Researcher: Which surface of Bacillus subtilis YdjM does this antibody Fv cover?

Target: MLKKVILAAFILVGSTLGAFSFSSDASAKHVNGNITWYNGVGKKGSSGKKLGHWDCATKIGFDVPRNGTKIRAYAKAKPKKVITVYKNDVGRMPNAVLDVSPKAFKALGYPLSKGKVAGHYSY

Starting Fv: VH: EVQLVQSGAEVKKPGSSVKVSCKASGGSFSNSYFSWVRQAPGQGLEWMGVIIIYRGTINYAQKFQGRVTITADESTSTAYMELSSLRSEDTAVYYCARTNVSIYRTESWGQGTLVTVSS VL: NFMLTQPHSVSESPGKTVTISCTRSSGDNFKNLVQWYQQRPGSAPTTVIYEASKRPSGVPDRFSGSIDSSSNSASLTISGLKTEDEADYYCQSLDNSVDTDVFGGGTKLTVL

Predicted complex (target, then binder):
Amino acid sequence: MLKKVILAAFILVGSTLGAFSFSSDASAKHVNGNITWYNGVGKKGSSGKKLGHWDCATKIGFDVPRNGTKIRAYAKAKPKKVITVYKNDVGRMPNAVLDVSPKAFKALGYPLSKGKVAGHYSY
Amino acid sequence: EVQLVQSGAEVKKPGSSVKVSCKASGGSFSNSYFSWVRQAPGQGLEWMGVIIIYRGTINYAQKFQGRVTITADESTSTAYMELSSLRSEDTAVYYCARTNVSIYRTESWGQGTLVTVSS
Amino acid sequence: NFMLTQPHSVSESPGKTVTISCTRSSGDNFKNLVQWYQQRPGSAPTTVIYEASKRPSGVPDRFSGSIDSSSNSASLTISGLKTEDEADYYCQSLDNSVDTDVFGGGTKLTVL
Repeated sequence: MLKKVILAAFILVGSTLGAFSFSSDASAKHVNGNITWYNGVGKKGSSGKKLGHWDCATKIGFDVPRNGTKIRAYAKAKPKKVITVYKNDVGRMPNAVLDVSPKAFKALGYPLSKGKVAGHYSY
Repeated sequence: EVQLVQSGAEVKKPGSSVKVSCKASGGSFSNSYFSWVRQAPGQGLEWMGVIIIYRGTINYAQKFQGRVTITADESTSTAYMELSSLRSEDTAVYYCARTNVSIYRTESWGQGTLVTVSS
Repeated sequence: NFMLTQPHSVSESPGKTVTISCTRSSGDNFKNLVQWYQQRPGSAPTTVIYEASKRPSGVPDRFSGSIDSSSNSASLTISGLKTEDEADYYCQSLDNSVDTDVFGGGTKLTVL
């Protein structure tokens, strides 16, 4: 679901903002693909941050949000169970687009034995 | 700065195995990919495989599938590559390389380990 | 899977500029997944370009990298050539679909 903010109504008189083309469209990027889990909590992620339960890894060279980016994610079969995770790691993940903690994966509504689920994330 | 120190040169007979070590010092061991790349005399660089330490994820080049085993020991900050069923064409310098996970940048290479396979 | 093709050799005089190409055989464009390595005889490779165009600390600014999407190629350009630039140069990329690193065949640069 994309949220767009139109700023045309706020153009002030004068030339100070003449080059402003605010795409105040907060164009969320949307990524579909498998979500998996890994035992990263307590280890340093690619950002140098010690990873917590709500940190995640994105697929290197595929979709590259900056470190610290807030990500909303859900499994496609359970779209009402939305989690918030923060990108502080990356991974070579041929079969996934997002990798989360065991706790975050359970919050998507599945036991760890599921391994991977078809999902969606945006940011 | 991360430094990678590899085990010494080896002379092996055909049909045997070799295991090369790569000890990392400095930096975060678990925050890296470790790749193995070889170079036969007068030839280019040939990728053999990669290990991502904290994920336990390993991938091998198809050419070496079934003959190569890549492992790591986090407690000693050491990566290993073992190549079995050696042939004379496996004579090469074997390199380990550490790649930064966040920016796909190879930050350091080991000094290389010459493996000579001769009868 | 894709291959990376480099010229086998290039030569140029000191003070001049050389460009080494790295052409991807198939698939999506490179994006920023390109590294370049310099290797002197008897030595391990060293990274001179990463993320297609960025230089590690200590690499002179006469080394530059670029991407040409129309030909699906990457280039390493060395300006103001010095005799110490004589080396083998390799490009490398990542095939994300099968999680493999792909190396070009290497280019021998001779500085006459």

Modeller: A patch of strands and loops including Tyr38, Ser46, Lys59 to Gly61, Val90 to Pro94, and Asp99. Every structure and outcome here is predicted, with no measured binding behind it. Numbering is sequential along each chain. Binder residues are marked heavy or light; unmarked residues are the target's.

Researcher: Heavy Arg55 touches Tyr38 and Met93, hydrogen-bonds to Val90 and salt-bridges Asp99; heavy Val101 touches Val90. With heavy p.Arg55Tyr and p.Val101Leu, is predicted binding stronger or weaker?

Modeller: Probably weaker. The binder shifts, the tyrosine hydrogen-bonds to Asp99, and the leucine only grazes the target. Poorer leucine packing may contribute.

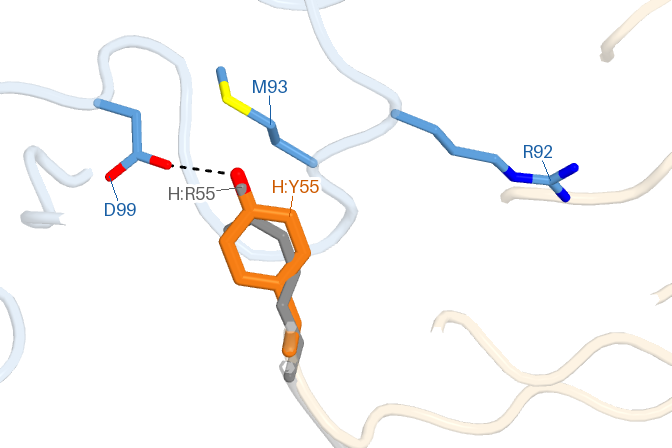
Heavy p.Arg55Tyr is shown near Arg92, Met93 and Asp99, with the old side chain gray, the new orange and the target blue. Here and below, any dashes link polar atoms that lie close in one sampled model; some don't hold up in repeat predictions, and the text doesn't count them.

Researcher: Heavy Ser102 touches Ser46, heavy Tyr104 touches Ile60, and light Thr100 grazes Arg92. Is complex formation favoured by heavy p.Arg55Met, p.Ser102His and p.Tyr104Phe with light p.Thr100Ser?

Modeller: Strongly disfavoured, by prediction. No reliable structure emerges to explain why.

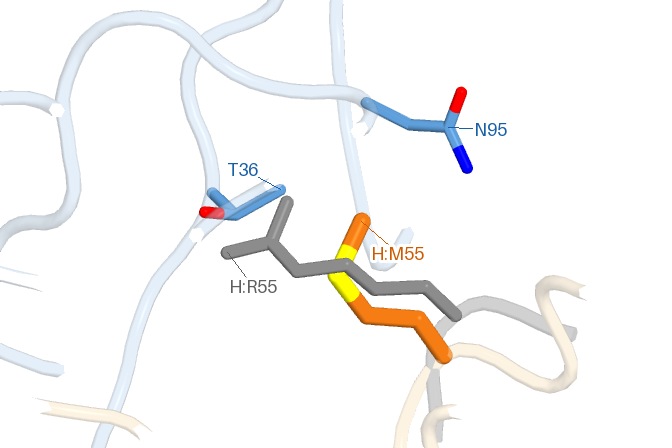
Heavy p.Arg55Met appears with Thr36 and Asn95.

Researcher: Heavy Asn31 skims Gly45 and Ser46. Up, down or flat: where do heavy p.Asn31Asp and p.Ser102Asn send predicted binding?

Modeller: Down, with the binder's placement too uncertain to interpret.

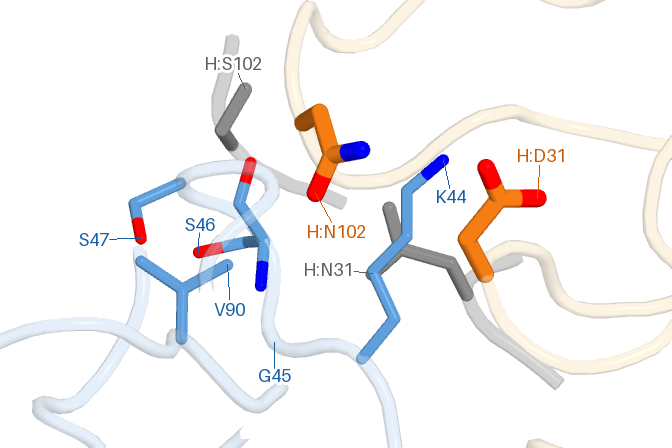
Heavy p.Ser102Asn and p.Asn31Asp appear with Gly45, Ser46 and Val90.

Researcher: Light Asn96 touches Lys59 and hydrogen-bonds to Ile60's backbone. Does combining heavy p.Asn31Asp, p.Arg55Phe and p.Ser102Asn with light p.Asn96Ser leave less predicted affinity?

Modeller: Yes, far less, and no dependable contacts can be read.

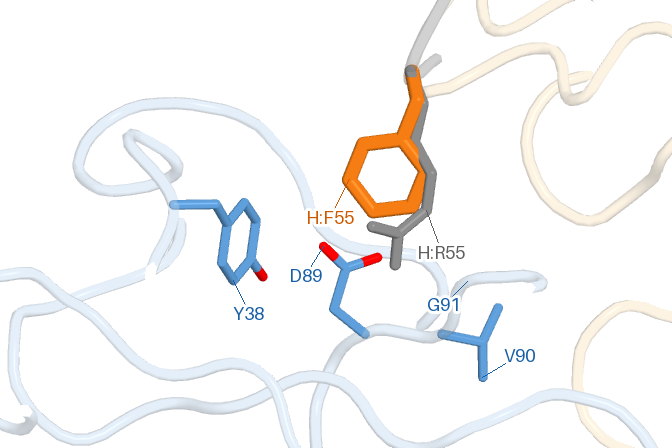
Heavy p.Arg55Phe appears with Tyr38, Asp89 and Val90.

Researcher: Light Asp101 salt-bridges Arg92. Do heavy p.Asn31Asp and p.Ser102Asn with light p.Thr100Val and p.Asp101Glu impair modelled binding?

Modeller: Yes, severely, leaving the geometry unresolved. The heavy pair is unfavourable by itself, so it likely contributes.

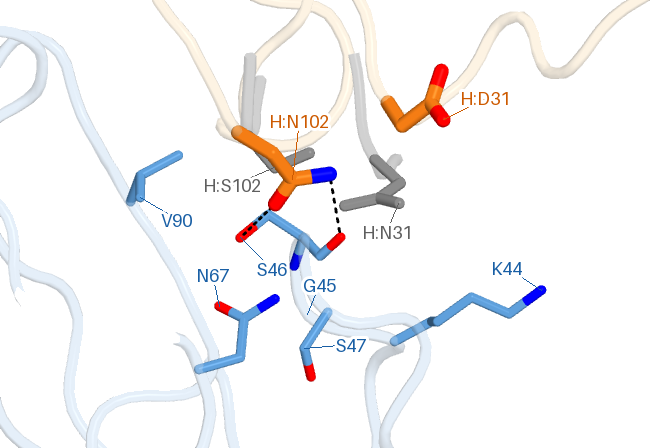
Heavy p.Ser102Asn and p.Asn31Asp appear with Ser46, Asn67 and Val90.

Researcher: Take heavy p.Arg55Phe and p.Ser102His with light p.Asn96Ser, at positions contacting Asp99, Ser46 and Lys59 respectively. Stronger or weaker?

Modeller: Stronger, as computed; this becomes the current lead. The phenylalanine rests against Tyr38, Ala57 and Gly91 to Met93. The histidine keeps Ser46 and hydrogen-bonds to Val90's backbone, while the serine's backbone bonds to Lys59. Broad ring packing may repay the lost salt bridge, but each mutation also occurs in a losing combination, so context matters.

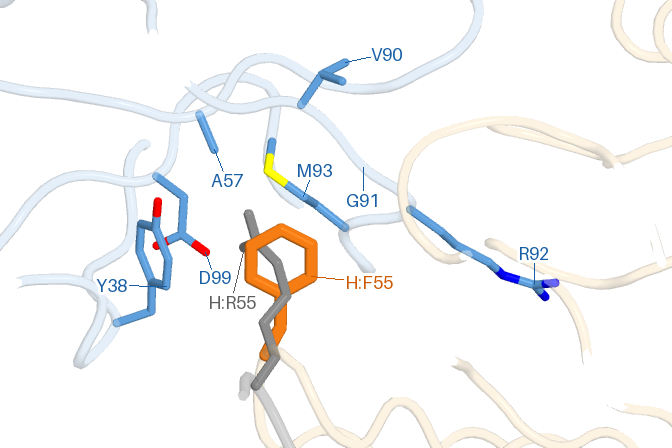
Heavy p.Arg55Phe appears with Tyr38, Ala57, Arg92 and Met93.

Researcher: Heavy Tyr33 hydrogen-bonds to Arg92, which light Asp101 also holds. Heavy Thr57 touches Pro94, and heavy Ile103 grazes Ile60. Do heavy p.Tyr33Val, p.Thr57Ser and p.Ile103Gly with light p.Asp101Glu favour or disfavour the complex?

Modeller: They are predicted to favour it, and all four join the current lead. The binder shifts: valine and glutamate both lie against Arg92, the salt bridge persists, the glycine's backbone bonds to Asp89, and heavy His102 hydrogen-bonds to Asp99. Glycine may let the loop settle closer, though its contribution is not isolated.

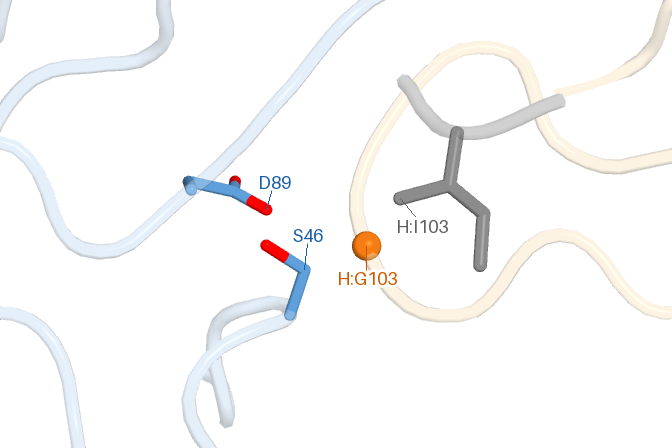
Heavy p.Ile103Gly appears with Ser46 and Asp89.

Researcher: Heavy Phe55 now touches Met93 and Pro94. Changing it and those partners of Asp99 and Asp89, do heavy p.Phe55Tyr, p.His102Asn and p.Gly103Thr send predicted binding up, down or nowhere?

Modeller: Far down. Those hydrogen bonds may be disrupted, but there is no trustworthy structure to check.

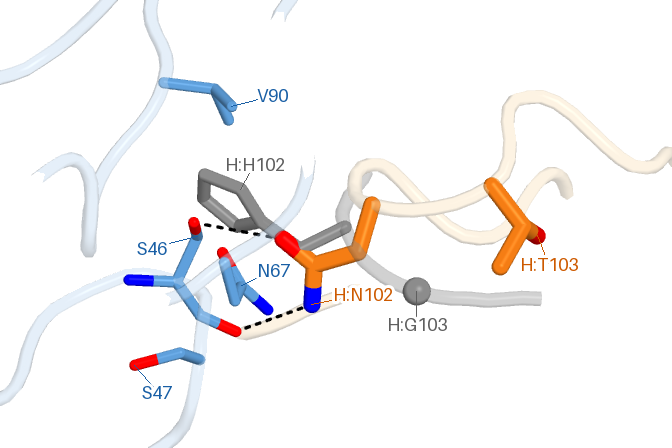
Heavy p.His102Asn and p.Gly103Thr appear with Ser46, Ser47 and Val90.

Researcher: Light Ser96 bonds to Lys59, light Val98 touches Lys59 and Arg92 to Pro94, and light Glu101 pairs with Arg92. Do light p.Ser96Gln, p.Val98Trp and p.Glu101Gln leave less affinity than the current lead?

Modeller: Much less is expected. The arrangement is uncertain; added bulk and lost charge beside Arg92 are plausible causes.

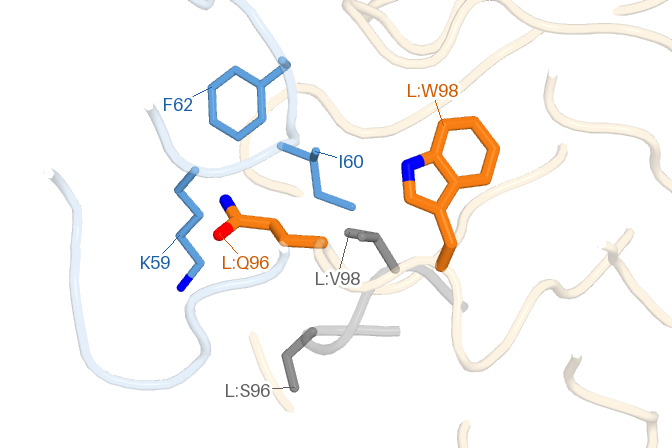
Light p.Val98Trp and p.Ser96Gln appear with Lys59, Ile60 and Phe62.

Researcher: Heavy Tyr54 touches Tyr38 and bonds to Trp37's backbone; light Ser97 skims Lys59, Met93 and Pro94. Do heavy p.Tyr54Val and light p.Ser97Tyr impair predicted binding?

Modeller: Yes, greatly. No credible placement emerges, and neither mutation can be singled out.

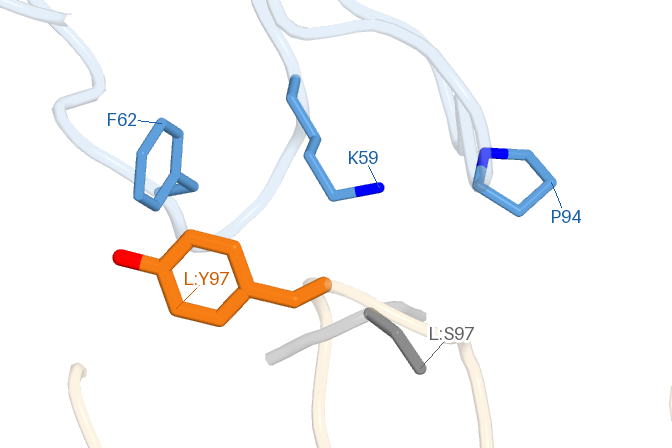
Light p.Ser97Tyr appears with Lys59, Phe62 and Pro94.

Researcher: Light Lys31 touches Gly61. With light p.Lys31Gly and p.Val98Ile, plus heavy p.Tyr54Lys and p.Gly103Ser, is the modelled binder stronger or weaker?

Modeller: Weaker. It shifts and the new lysine salt-bridges Asp99, but the serine lacks the Asp89 bond and both light positions disengage. Those losses seem to outweigh one new charge pair.

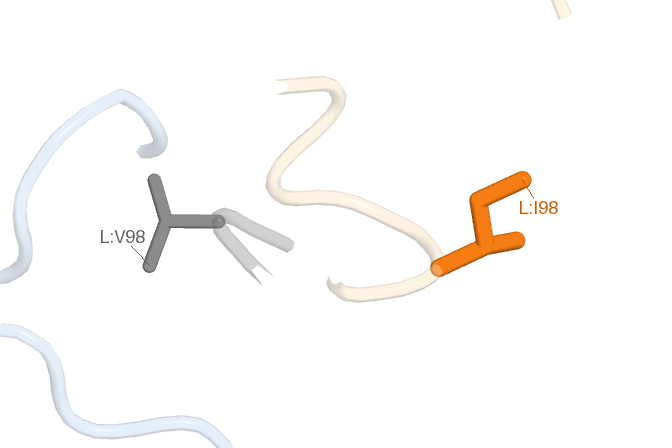
Light p.Val98Ile is shown with the old binder overlaid.

Researcher: Light Asn29 has no lasting target contact, while heavy Tyr54 still meets Trp37 and Tyr38. Is complex formation favoured or disfavoured by heavy p.Tyr54Arg with light p.Asn29Ser?

Modeller: Favoured in the prediction, so both enter the current lead. The arginine only brushes Tyr38 and the serine stays unengaged, which explains little. The benefit may be indirect: heavy His102 gains Gly91, and light Lys31 gains Phe62.

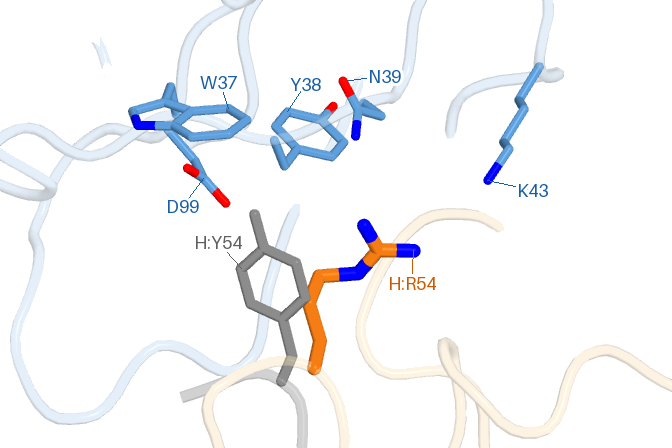
Heavy p.Tyr54Arg appears with Trp37, Tyr38 and Asp99.

Researcher: Heavy Val50 grazes Arg92 and heavy Ser57 grazes Pro94; light Leu94 and light Val98 press on Arg92. Up, down or flat for heavy p.Val50Glu and p.Ser57Met with light p.Leu94Tyr and p.Val98Asp?

Modeller: Predicted binding goes sharply down. In a shifted complex, glutamate salt-bridges Arg92 and methionine meets Pro94, but tyrosine barely reaches Arg92 and aspartate disengages. Added charge apparently cannot replace nonpolar packing here.

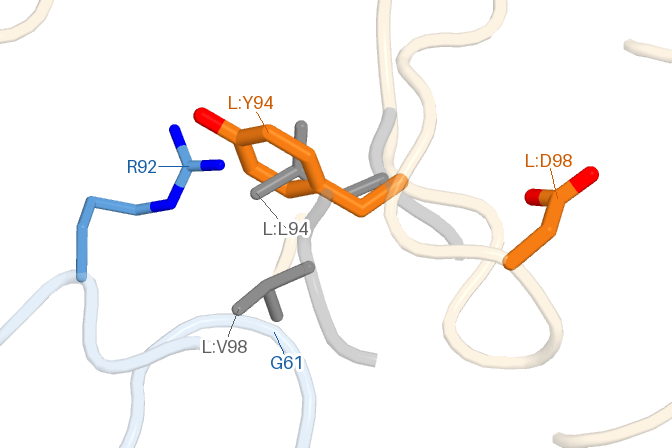
Light p.Val98Asp and p.Leu94Tyr appear with Gly61 and Arg92.

Researcher: This round has heavy p.Phe55Leu, p.His102Ile and p.Gly103His with light p.Lys31Phe, replacing partners of Met93, Asp99, Asp89 and Phe62 respectively. Is less affinity retained?

Modeller: Far less, as modelled. Leucine makes only glancing contact, isoleucine and histidine sit on Ser46, and phenylalanine moves to Val64. Losing the bonds to both target aspartates likely matters.

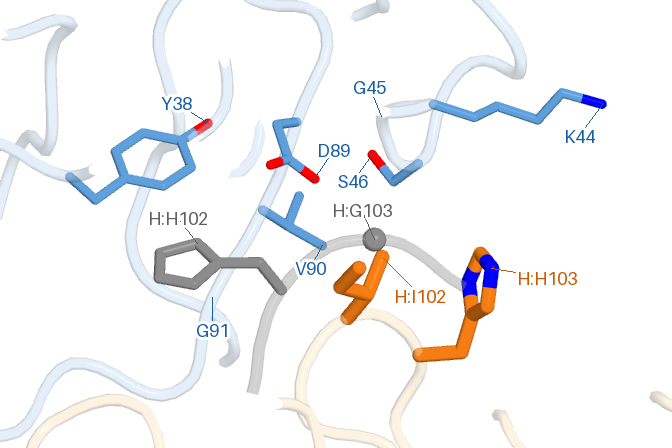
Heavy p.His102Ile and p.Gly103His appear with Tyr38, Ser46 and Asp89.

Researcher: Do heavy p.Gly103Thr and light p.Lys31Gly, at the Asp89 and Gly61 contacts, impair computed binding?

Modeller: Yes, severely. The binder moves and neither new residue holds the target. Branched threonine may restrict its loop, while glycine has no side chain to cover Gly61 and Phe62.

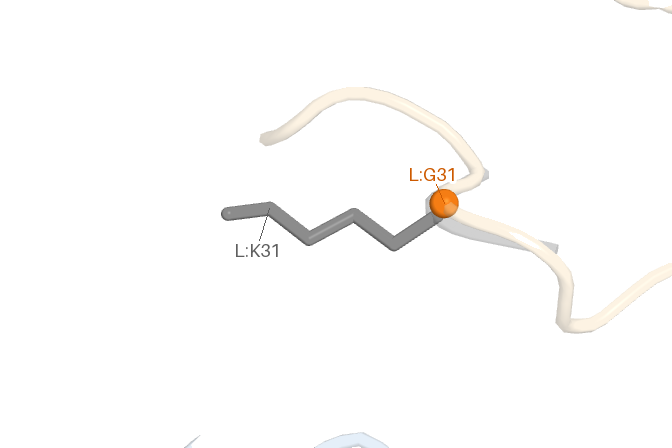
Light p.Lys31Gly is shown with the old binder overlaid.

Researcher: Heavy Val101 lies against Arg92, bonding backbone to backbone. Would heavy p.Val101Glu and p.His102Phe with light p.Lys31Trp and p.Val98Leu bind more strongly or weakly?

Modeller: Far more weakly, by prediction. Phenylalanine takes over that backbone bond, but glutamate and leucine lose contact, and tryptophan merely skims Phe62. The enclosure around Arg92 seems to loosen.

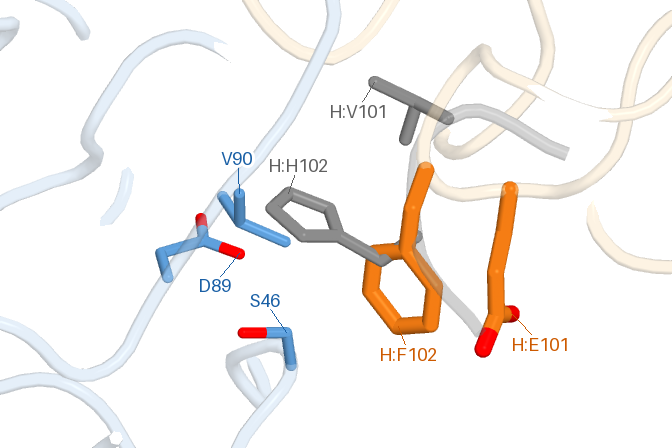
Heavy p.His102Phe and p.Val101Glu appear with Ser46, Asp89 and Val90.

Researcher: Heavy Phe55 and light Val98 touch Met93; light Ser96 and light Ser97 brush Lys59. Do heavy p.Phe55Tyr and light p.Ser96Met, p.Ser97Tyr and p.Val98Glu favour the complex?

Modeller: It is predicted to be strongly disfavoured. Heavy Tyr55 bonds to Asp99 while heavy His102 loses it, and light Met96 bonds to Lys59. Light Tyr97 meets Ala9 and light Glu98 grazes Ile6, suggesting the bulkier loop no longer fits its site.

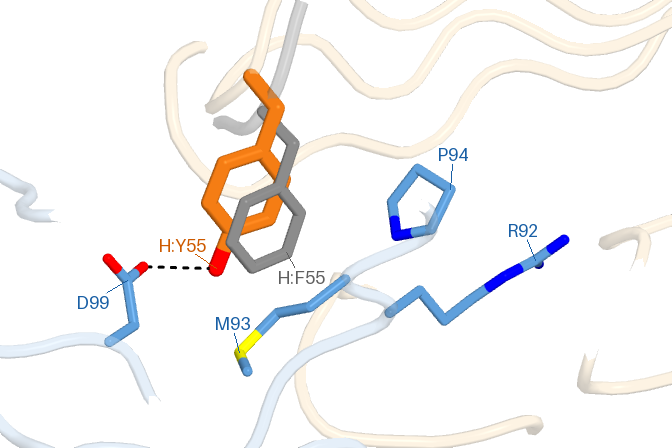
Heavy p.Phe55Tyr appears with Arg92, Met93 and Asp99.

Researcher: Light Asp99 touches Pro94. Up, down or flat for heavy p.Val101Gln with light p.Ser97Phe and p.Asp99Tyr?

Modeller: Computed binding goes far down. Glutamine bonds to Arg92, phenylalanine reaches the target's N-terminus, and tyrosine spans Ile60 and Pro94. Yet heavy Val33 and heavy Ile52 leave Arg92, which may cost more than these contacts supply.

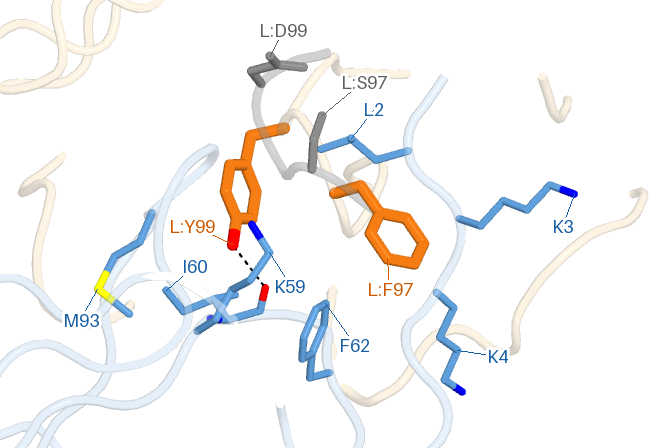
Light p.Ser97Phe and p.Asp99Tyr appear with Lys4, Lys59, Ile60 and Met93.

Researcher: Which design is best overall?

Modeller: The current lead, predicted to bind far better than the start. It carries heavy p.Tyr33Val, p.Tyr54Arg, p.Arg55Phe, p.Thr57Ser, p.Ser102His and p.Ile103Gly, with light p.Asn29Ser, p.Asn96Ser and p.Asp101Glu.

Final Fv: VH: EVQLVQSGAEVKKPGSSVKVSCKASGGSFSNSVFSWVRQAPGQGLEWMGVIIIRFGSINYAQKFQGRVTITADESTSTAYMELSSLRSEDTAVYYCARTNVHGYRTESWGQGTLVTVSS VL: NFMLTQPHSVSESPGKTVTISCTRSSGDSFKNLVQWYQQRPGSAPTTVIYEASKRPSGVPDRFSGSIDSSSNSASLTISGLKTEDEADYYCQSLDSSVDTEVFGGGTKLTVL

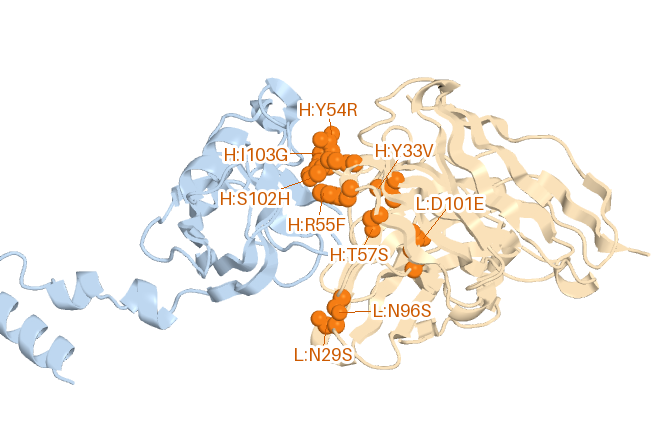
The final complex shows the target pale blue, the binder pale orange and mutated side chains as orange spheres.

Researcher: What does this target want from a binder?

Modeller: The predictions favour surrounding Arg92 with aliphatic side chains, namely heavy Val33, heavy Ile52, heavy Val101, light Leu94 and light Val98, while light Glu101 meets its charge. They favour heavy His102 and heavy Gly103 for hydrogen bonds to Asp99 and Asp89, an aromatic heavy Phe55 on Met93, and light Lys31 and light Leu33 covering Ile60 to Phe62.

Because mutations come in groups, the warnings are inferences: avoid aromatic bulk at light Ser97, larger or charged replacements for light Val98 and heavy Val101, any side chain at heavy Gly103, and new contacts that cost the packing around Arg92.